Student: The target is the chaperone NapD from Chromatiales: MDASTRAAVLKGPGAGQLHVASVIVHCRPEKLQSLKAWLIEQEGVEIPVSSPEGKLVVVSESDSERAIADLMQMIGDRPGVLNTAMVYHEIIDNEDDSP

The starting minibinder is: SPEEEVIEEFSKAMEKYKGEEDPFIVFAALYFEARKMLREFKKQGKISREEVAEILERIVEQMKEVLEEAKKQQ

Folding the sequences together gives this model.
Amino acid sequence: MDASTRAAVLKGPGAGQLHVASVIVHCRPEKLQSLKAWLIEQEGVEIPVSSPEGKLVVVSESDSERAIADLMQMIGDRPGVLNTAMVYHEIIDNEDDSP
Amino acid sequence: SPEEEVIEEFSKAMEKYKGEEDPFIVFAALYFEARKMLREFKKQGKISREEVAEILERIVEQMKEVLEEAKKQQ
């Protein structure tokens, strides 16, 4: 196995861990659609459910716990967001999830 | 089947959360567990990445219906 191949394997995708968090967000109803539009542009974010009353479940996958914390801060700073709460957080060993 | 196993665990978890007043907390818990189980099945080679997404979509629709019925039963 040549050194070039070894270096590529060592630098490979997903060098260890995937952080997954579920966050409950409550925002003013009139800001719901703009918040959702912004959220889906964020990398690794999905919104499995939301309600017209302005409640959302937001799921974030990241290779960094800091990125999840930063996302929560950014969500909380969005216009009309009343509160956020992380309800689940786990770390998954991501050993071989290459396409 | 992996989907049947996830649905079975979902049913058990719904009984555990019976009476929980915030359906979004219940949904977050069940969705998180479903994603975790399906990722494990994909890792084992039992389902593909595309099948994970398809099964999750179906489970989400079931969860929405159950949560709507629970709200009516208050």
């Amino acid at each position: 196995m040549d050194a070039s191949t070894r270096a590529a394997v060592l630098k490979g995708p997903g060098a260890g861990q995937l952080h997954v968090a579920s966050v409950i967000v409550h925002c003013r109803p009139e800001k719901l659609q703009s918040l959702k539009a912004w959220l889906i542009e964020q990398e690794g974010v999905e919104i499995p459910v939301s309600s017209p009353e302005g409640k959302l479940v937001v799921v974030s996958e990241s290779d960094s716990e800091r990125a999840i914390a930063d996302l929560m801060q950014m969500i909380g700073d969005r216009p009309g967001v009343l509160n956020t709460a992380m309800v689940y957080h786990e770390i998954i060993d991501n050993e071989d999830d290459s396409p | 089947s992996p989907e049947e196993e996830v649905i079975e665990e979902f049913s058990k978890a719904m009984e555990k959360y019976k009476g929980e007043e915030d359906p979004f907390i219940v949904f977050a818990a069940l969705y998180f567990e479903a994603r975790k189980m399906l990722r494990e099945f994909k890792k084992q080679g039992k389902i593909s990445r595309e099948e994970v997404a398809e099964i999750l979509e179906r489970i989400v629709e079931q969860m929405k219906e159950v949560l709507e019925e629970a709200k009516k039963q208050q």

Tutor: Every structure and binding change here is a computer prediction, not a measurement.

Student: Suppose I introduce tryptophan in place of the binder's Phe24. What happens to binding?

Tutor: Predicted binding stays about level, so the edit is dropped. Either ring, on the binder's second helix, lies against target Val49, Ser50, Ser51, Lys55, Leu56 and Val57. Nearby, binder Ala28 gains target Val87, but Ala28 and Ala29 leave target Tyr88, and binder Asp22 loses its salt bridge to target Lys55.

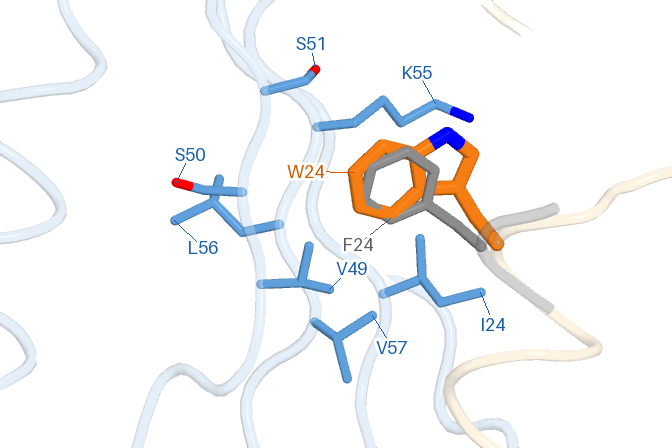
Tryptophan (new, orange) replaces Phe24 (old, gray) near target Val49, Lys55 and Val57 (blue). These views use one predicted model apiece and draw its polar contacts as dashes; only those that persist from model to model count as bonds in the text.

Student: What's the likely effect of arginine in place of Tyr31, with leucine in place of Lys64?

Tutor: Likely a large loss in binding. Tyr31 hydrogen-bonds to target Glu46 and rests on target Pro48 and Val59, while Lys64, on the third helix, touches target Val49. The variant has no reliable modelled placement, and neither edit can be blamed alone.

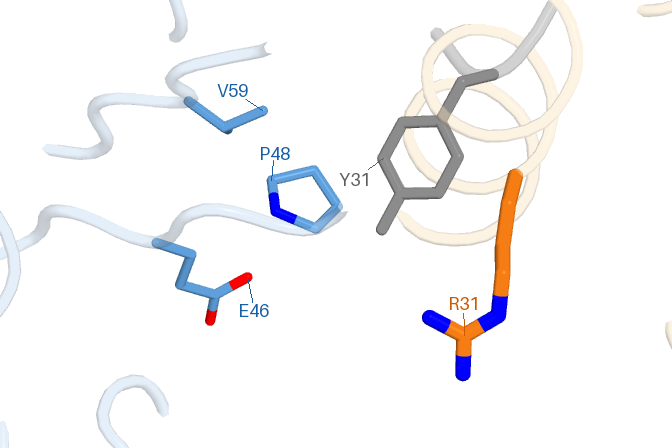
Arginine replaces Tyr31 near target Glu46, Pro48 and Val59.

Student: With tyrosine in place of Arg35, would the binder lose its grip?

Tutor: Yes, its predicted grip loosens. Arg35, on the second helix, forms salt bridges with target Glu46 and Glu61. Tyrosine hydrogen-bonds to Glu61 and touches target Val20, but being neutral, it probably compensates poorly for the lost charge pairing.

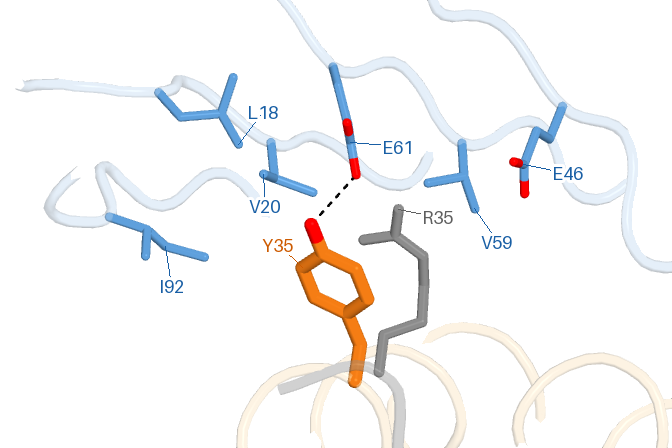
Tyrosine replaces Arg35 near target Val20, Glu46 and Glu61.

Student: Say I put proline in place of Arg35. How does binding respond?

Tutor: Predicted binding falls sharply, and no trustworthy bound arrangement emerges. Proline cannot pair with the target's glutamates, and it lacks the backbone hydrogen that a helix needs, so it may also distort the binding surface.

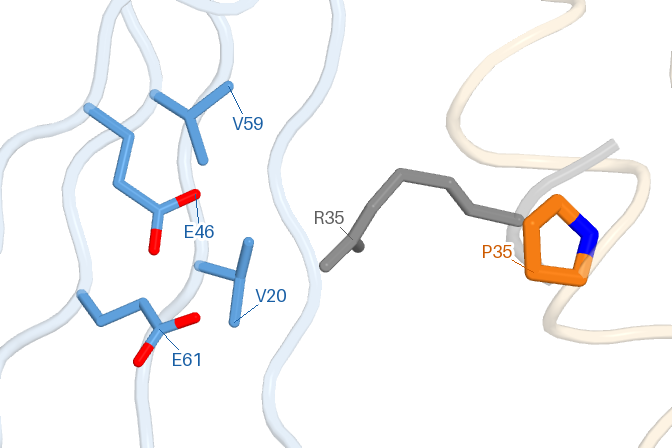
Proline replaces Arg35 near target Glu46 and Glu61.

Student: What should I expect from tyrosine in place of Phe27 and leucine in place of Ala28?

Tutor: Expect a large loss, again with no dependable placement. In the parent sequence, Phe27 meets target Pro48, Val49 and Val57, and Ala28 meets target Val57 and Tyr88. Leucine might crowd a spot that suits alanine, but the two edits cannot be separated.

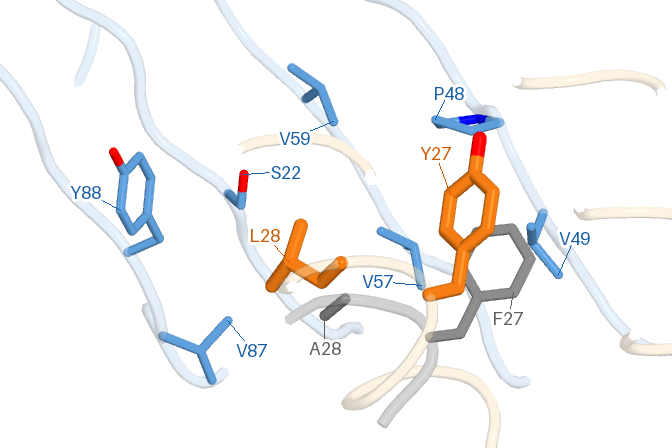
Tyrosine replaces Phe27 and leucine replaces Ala28 near target Pro48, Val57 and Tyr88.

Student: Would methionine in place of both Phe32 and Gln62 weaken the hold?

Tutor: No, the modelled hold tightens, and this becomes the parent sequence. Phe32 touches target Val20, Tyr88, His89 and Glu90. Met32 keeps Val20 and Tyr88 and exchanges the others for Ala21, Ser22 and Val59. Binder Ala28 gains a backbone hydrogen bond to target Ser22, and binder Met63 reaches target Val49. A flexible side chain may fit these target strands better than a rigid ring. Position 62 has no lasting target contact either way, but its contribution cannot be excluded.

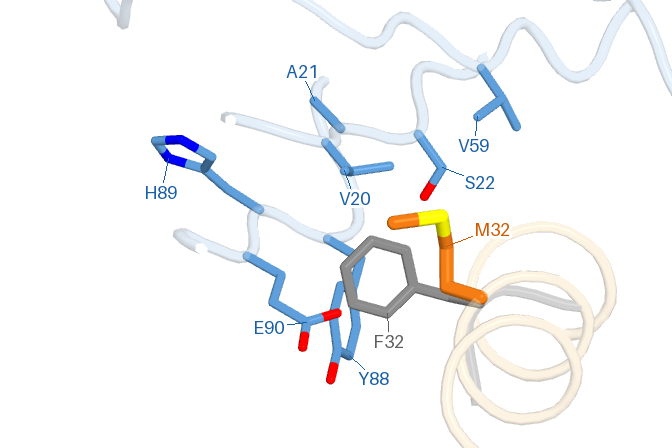
Methionine replaces Phe32 near target Val20, Ala21, Ser22 and Tyr88.

Student: If I introduce tryptophan in place of Phe27, what happens?

Tutor: Predicted binding decreases. Phe27 now touches only target Val49, and tryptophan finds no stable partner. Binder Ala28 loses target Ser22 and Val87, and binder Met32 loses target Ala21, suggesting that the bulkier ring disturbs how the helix sits.

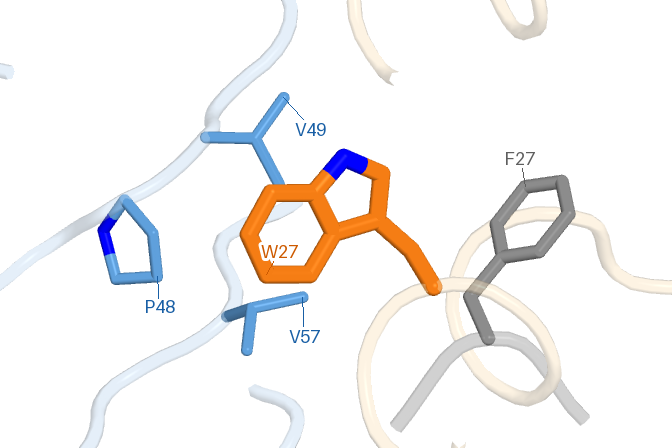
Tryptophan replaces Phe27 near target Pro48, Val49 and Val57.

Student: What's the likely effect of leucine in place of Lys43?

Tutor: Likely a loss. Lys43, further along the second helix, only grazes target Asn94 and Asp96, and leucine makes no lasting contact. Distant contacts also go, including binder Phe24 with target Leu56. A positive charge may help near this acidic stretch, but such faint contacts explain little.

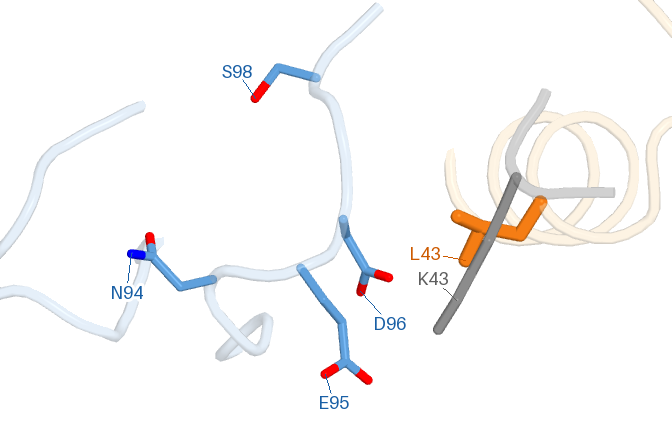
Leucine replaces Lys43 near target Asn94, Glu95 and Asp96.

Student: With isoleucine in place of Met63, would the grip slip?

Tutor: Yes, it is predicted to loosen. Met63 reaches from the third helix to target Val49, whereas the shorter, branched isoleucine does not. Binder Phe27 regains target Pro48 and Val57, but binder Val60 leaves Pro48, and Ala28 loses its hydrogen bond. Reach may matter here.

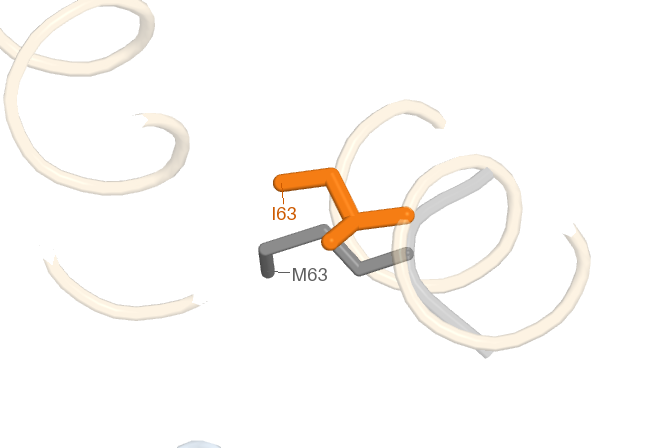
Isoleucine replaces Met63, with the old binder overlaid on the new pose and no target residue close enough to draw.

Student: Suppose I combine tyrosine in place of Arg35 with tyrosine in place of Met63. What does binding do?

Tutor: Computed binding drops steeply. Tyr63 still touches target Val49, while Tyr35 again trades its salt bridges for a hydrogen bond to target Glu61 and some packing. Tyr35 alone was unfavorable in the earlier parent sequence, so it probably contributes, though each edit's share is unknown.

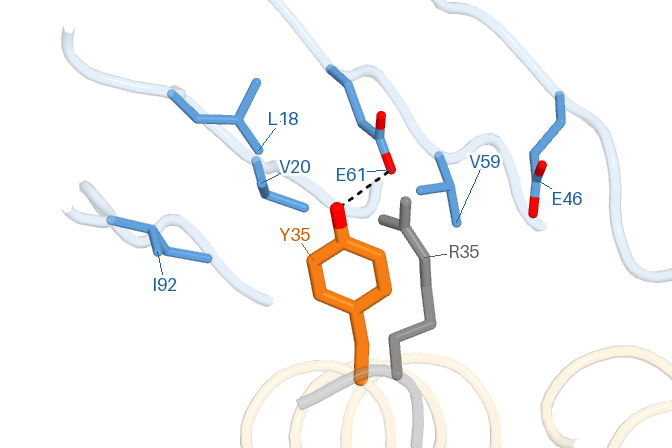
Tyrosine replaces Arg35 near target Val20, Glu46 and Glu61.

Student: What would glutamine in place of Arg35 probably do?

Tutor: Probably cause a large loss. Glutamine hydrogen-bonds to target Glu46 but misses Glu61, and a new salt bridge from binder Lys36 to target Glu90 doesn't compensate. Every replacement at 35 removes the positive charge and fares worse, so polarity alone seems insufficient.

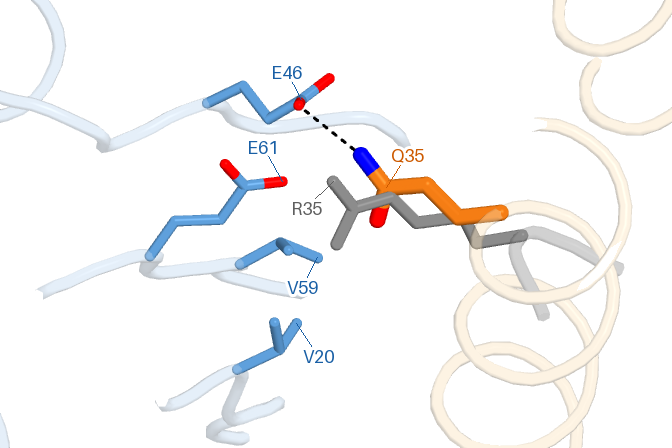
Glutamine replaces Arg35 near target Glu46 and Glu61.

Student: Would tryptophan in place of Phe24 loosen the current parent sequence's grip?

Tutor: No, the predicted grip tightens, and the edit is kept. Tryptophan touches the same target residues as phenylalanine. Elsewhere, binder Phe27 regains target Pro48 and Val57 and binder Glu33 meets target Tyr88, while binder Asp22, Val60 and Met63 lose contacts. This edit was neutral in the first step, so its benefit seems to depend on the methionine edits, perhaps through how the helix sits.

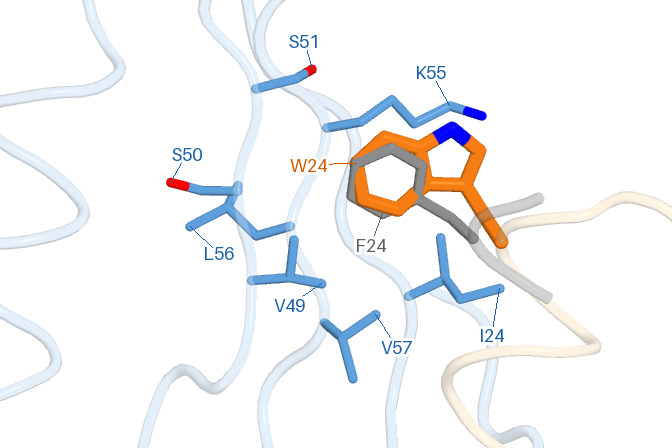
Tryptophan replaces Phe24 near target Val49, Ser51, Lys55 and Val57.

Student: Say I introduce glutamine in place of Lys64. What happens to binding?

Tutor: It is predicted to decrease. Both side chains touch target Val49, and the binder even adds contacts with target Ile24, Pro48 and Glu61. The contacts don't explain this loss, although removing a positive charge could matter against an acidic target.

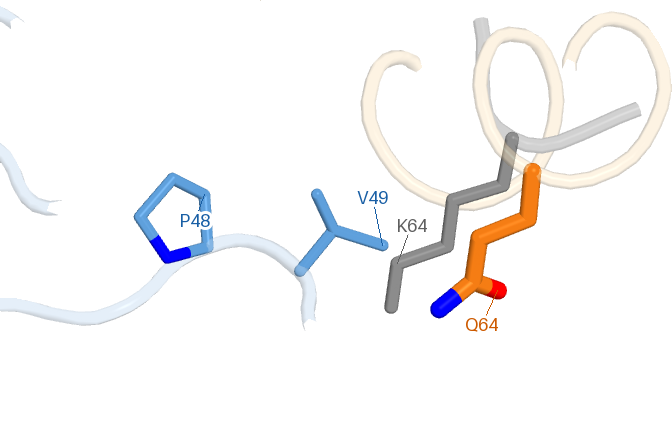
Glutamine replaces Lys64 near target Pro48 and Val49.

Student: What's the likely effect of leucine in place of Ala29?

Tutor: Likely no real change, so alanine stays. Ala29 only brushes the target, whereas leucine settles against its Val87 and Tyr88. But binder Ala28 loses its hydrogen bond to target Ser22, and binder Glu33 leaves Tyr88, so the gains and losses may cancel.

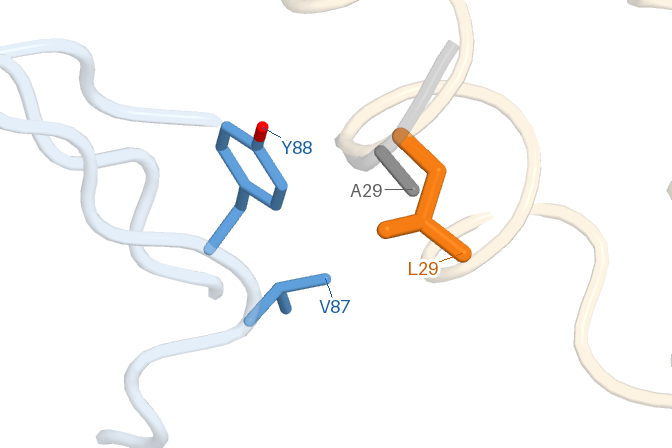
Leucine replaces Ala29 near target Val87 and Tyr88.

Student: With aspartate in place of Arg39, would the binder hold less firmly?

Tutor: Yes, much less firmly in the prediction. Arg39, on the second helix, forms a salt bridge with target Glu90 and lies against target Ile92. The short aspartate keeps neither contact, and its negative charge is probably unwelcome in these acidic surroundings.

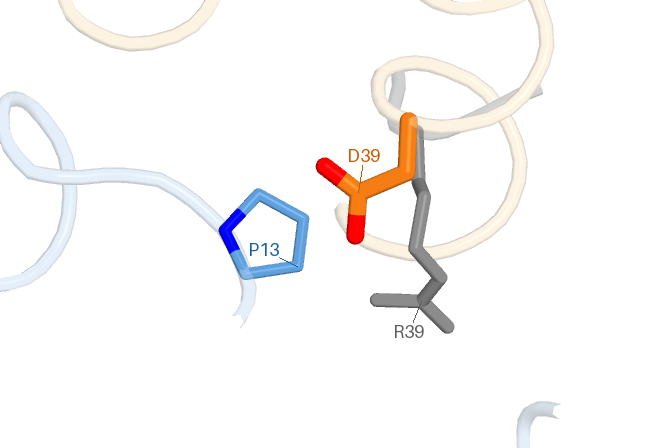
Aspartate replaces Arg39, with target Pro13 drawn and the old binder overlaid on the new pose.

Student: And if I put tryptophan in place of Arg39, how does binding change?

Tutor: Modelled binding decreases. The ring touches target Val9, Gly12 and Pro13 instead of Glu90 and Ile92. Losing the salt bridge probably costs both variants, with aspartate perhaps faring worse because it reverses the charge.

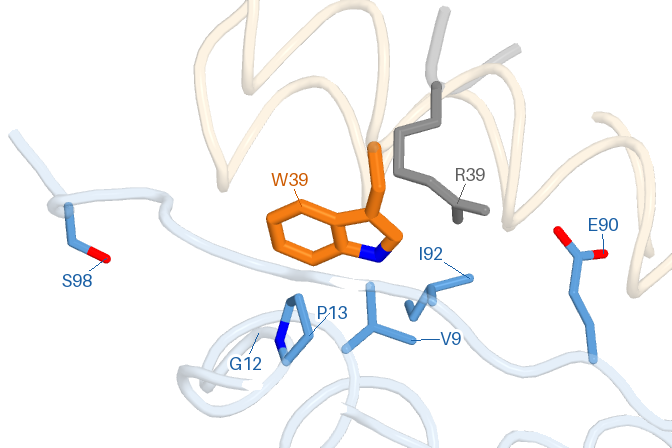
Tryptophan replaces Arg39 near target Val9, Pro13, Glu90 and Ile92.

Student: What can I expect from glycine in place of Phe27?

Tutor: Expect little change, and the parent sequence stands. Glycine gives up the ring's contacts with target Pro48, Val49 and Val57, and neighboring binder residues lose some too. Binder Met63 returns to Val49, which may partly compensate, but the contacts don't fully explain the tolerance. Position 27 seems to accept less bulk more readily than more.

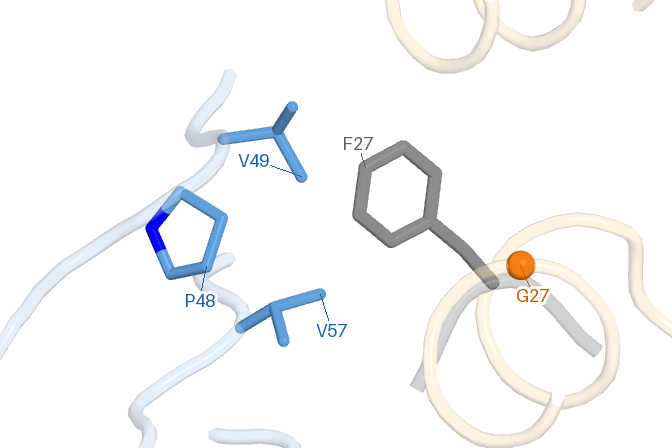
Glycine replaces Phe27 near target Pro48, Val49 and Val57.

Student: Would leucine in place of Met37 cost the binder its grip?

Tutor: No, its predicted grip tightens, and the edit is kept. Neither side chain stays in contact with the target, so the interface offers no explanation. Leucine might steady the second helix or the binder's internal packing.

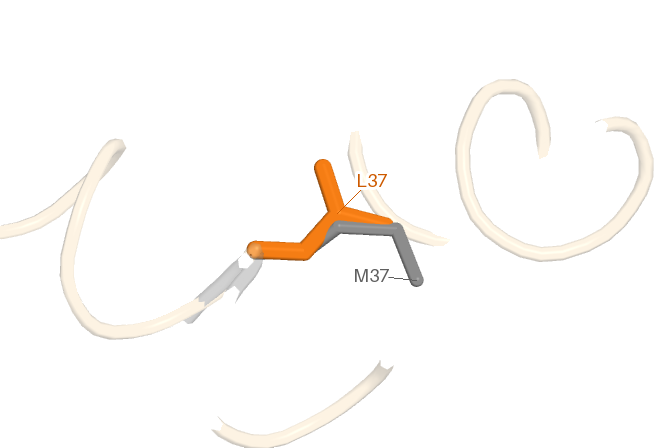
Leucine replaces Met37, with no target residue close enough to draw.

Student: Which design comes out best overall?

Tutor: The one carrying Trp24, Met32, Leu37 and Met62. It is predicted to bind far better than the start, with a confidently modelled interface: SPEEEVIEEFSKAMEKYKGEEDPWIVFAALYMEARKLLREFKKQGKISREEVAEILERIVEMMKEVLEEAKKQQ

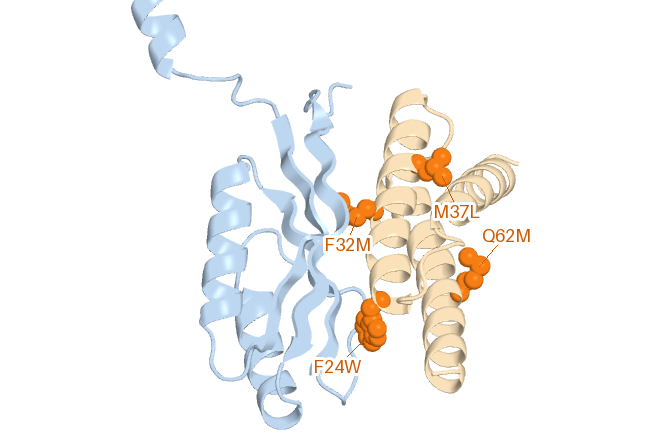
The final complex shows the target in pale blue, the binder in pale orange and the changed side chains as orange spheres.

Student: So what does this target want from a binder?

Tutor: The predictions favor a helix that combines nonpolar packing with well-placed positive charges. Binder position 24 suits an aromatic ring against the target's stretch from Val49 to Val57, with tryptophan preferred once Met32 and Met62 are present. Those two methionines are favored as a pair, with the flexible Met32 lying against target Val20 through Ser22 and Tyr88. Ala28 sits close to target Ser22, and Tyr31 hydrogen-bonds to target Glu46, though neither is edited alone. Away from the interface, leucine is favored at 37.

The clearest preference is for long, positive side chains: binder Arg35 for target Glu46 and Glu61, and binder Arg39 for target Glu90. Keeping the binder's Lys43, Met63 and Lys64 is also favored. The predictions argue against removing those charges, placing an acid at 39 or proline at 35, and enlarging Phe27 to tryptophan. Extra nonpolar contact, as with Leu29, brings no predicted gain when neighboring interactions are lost along the way.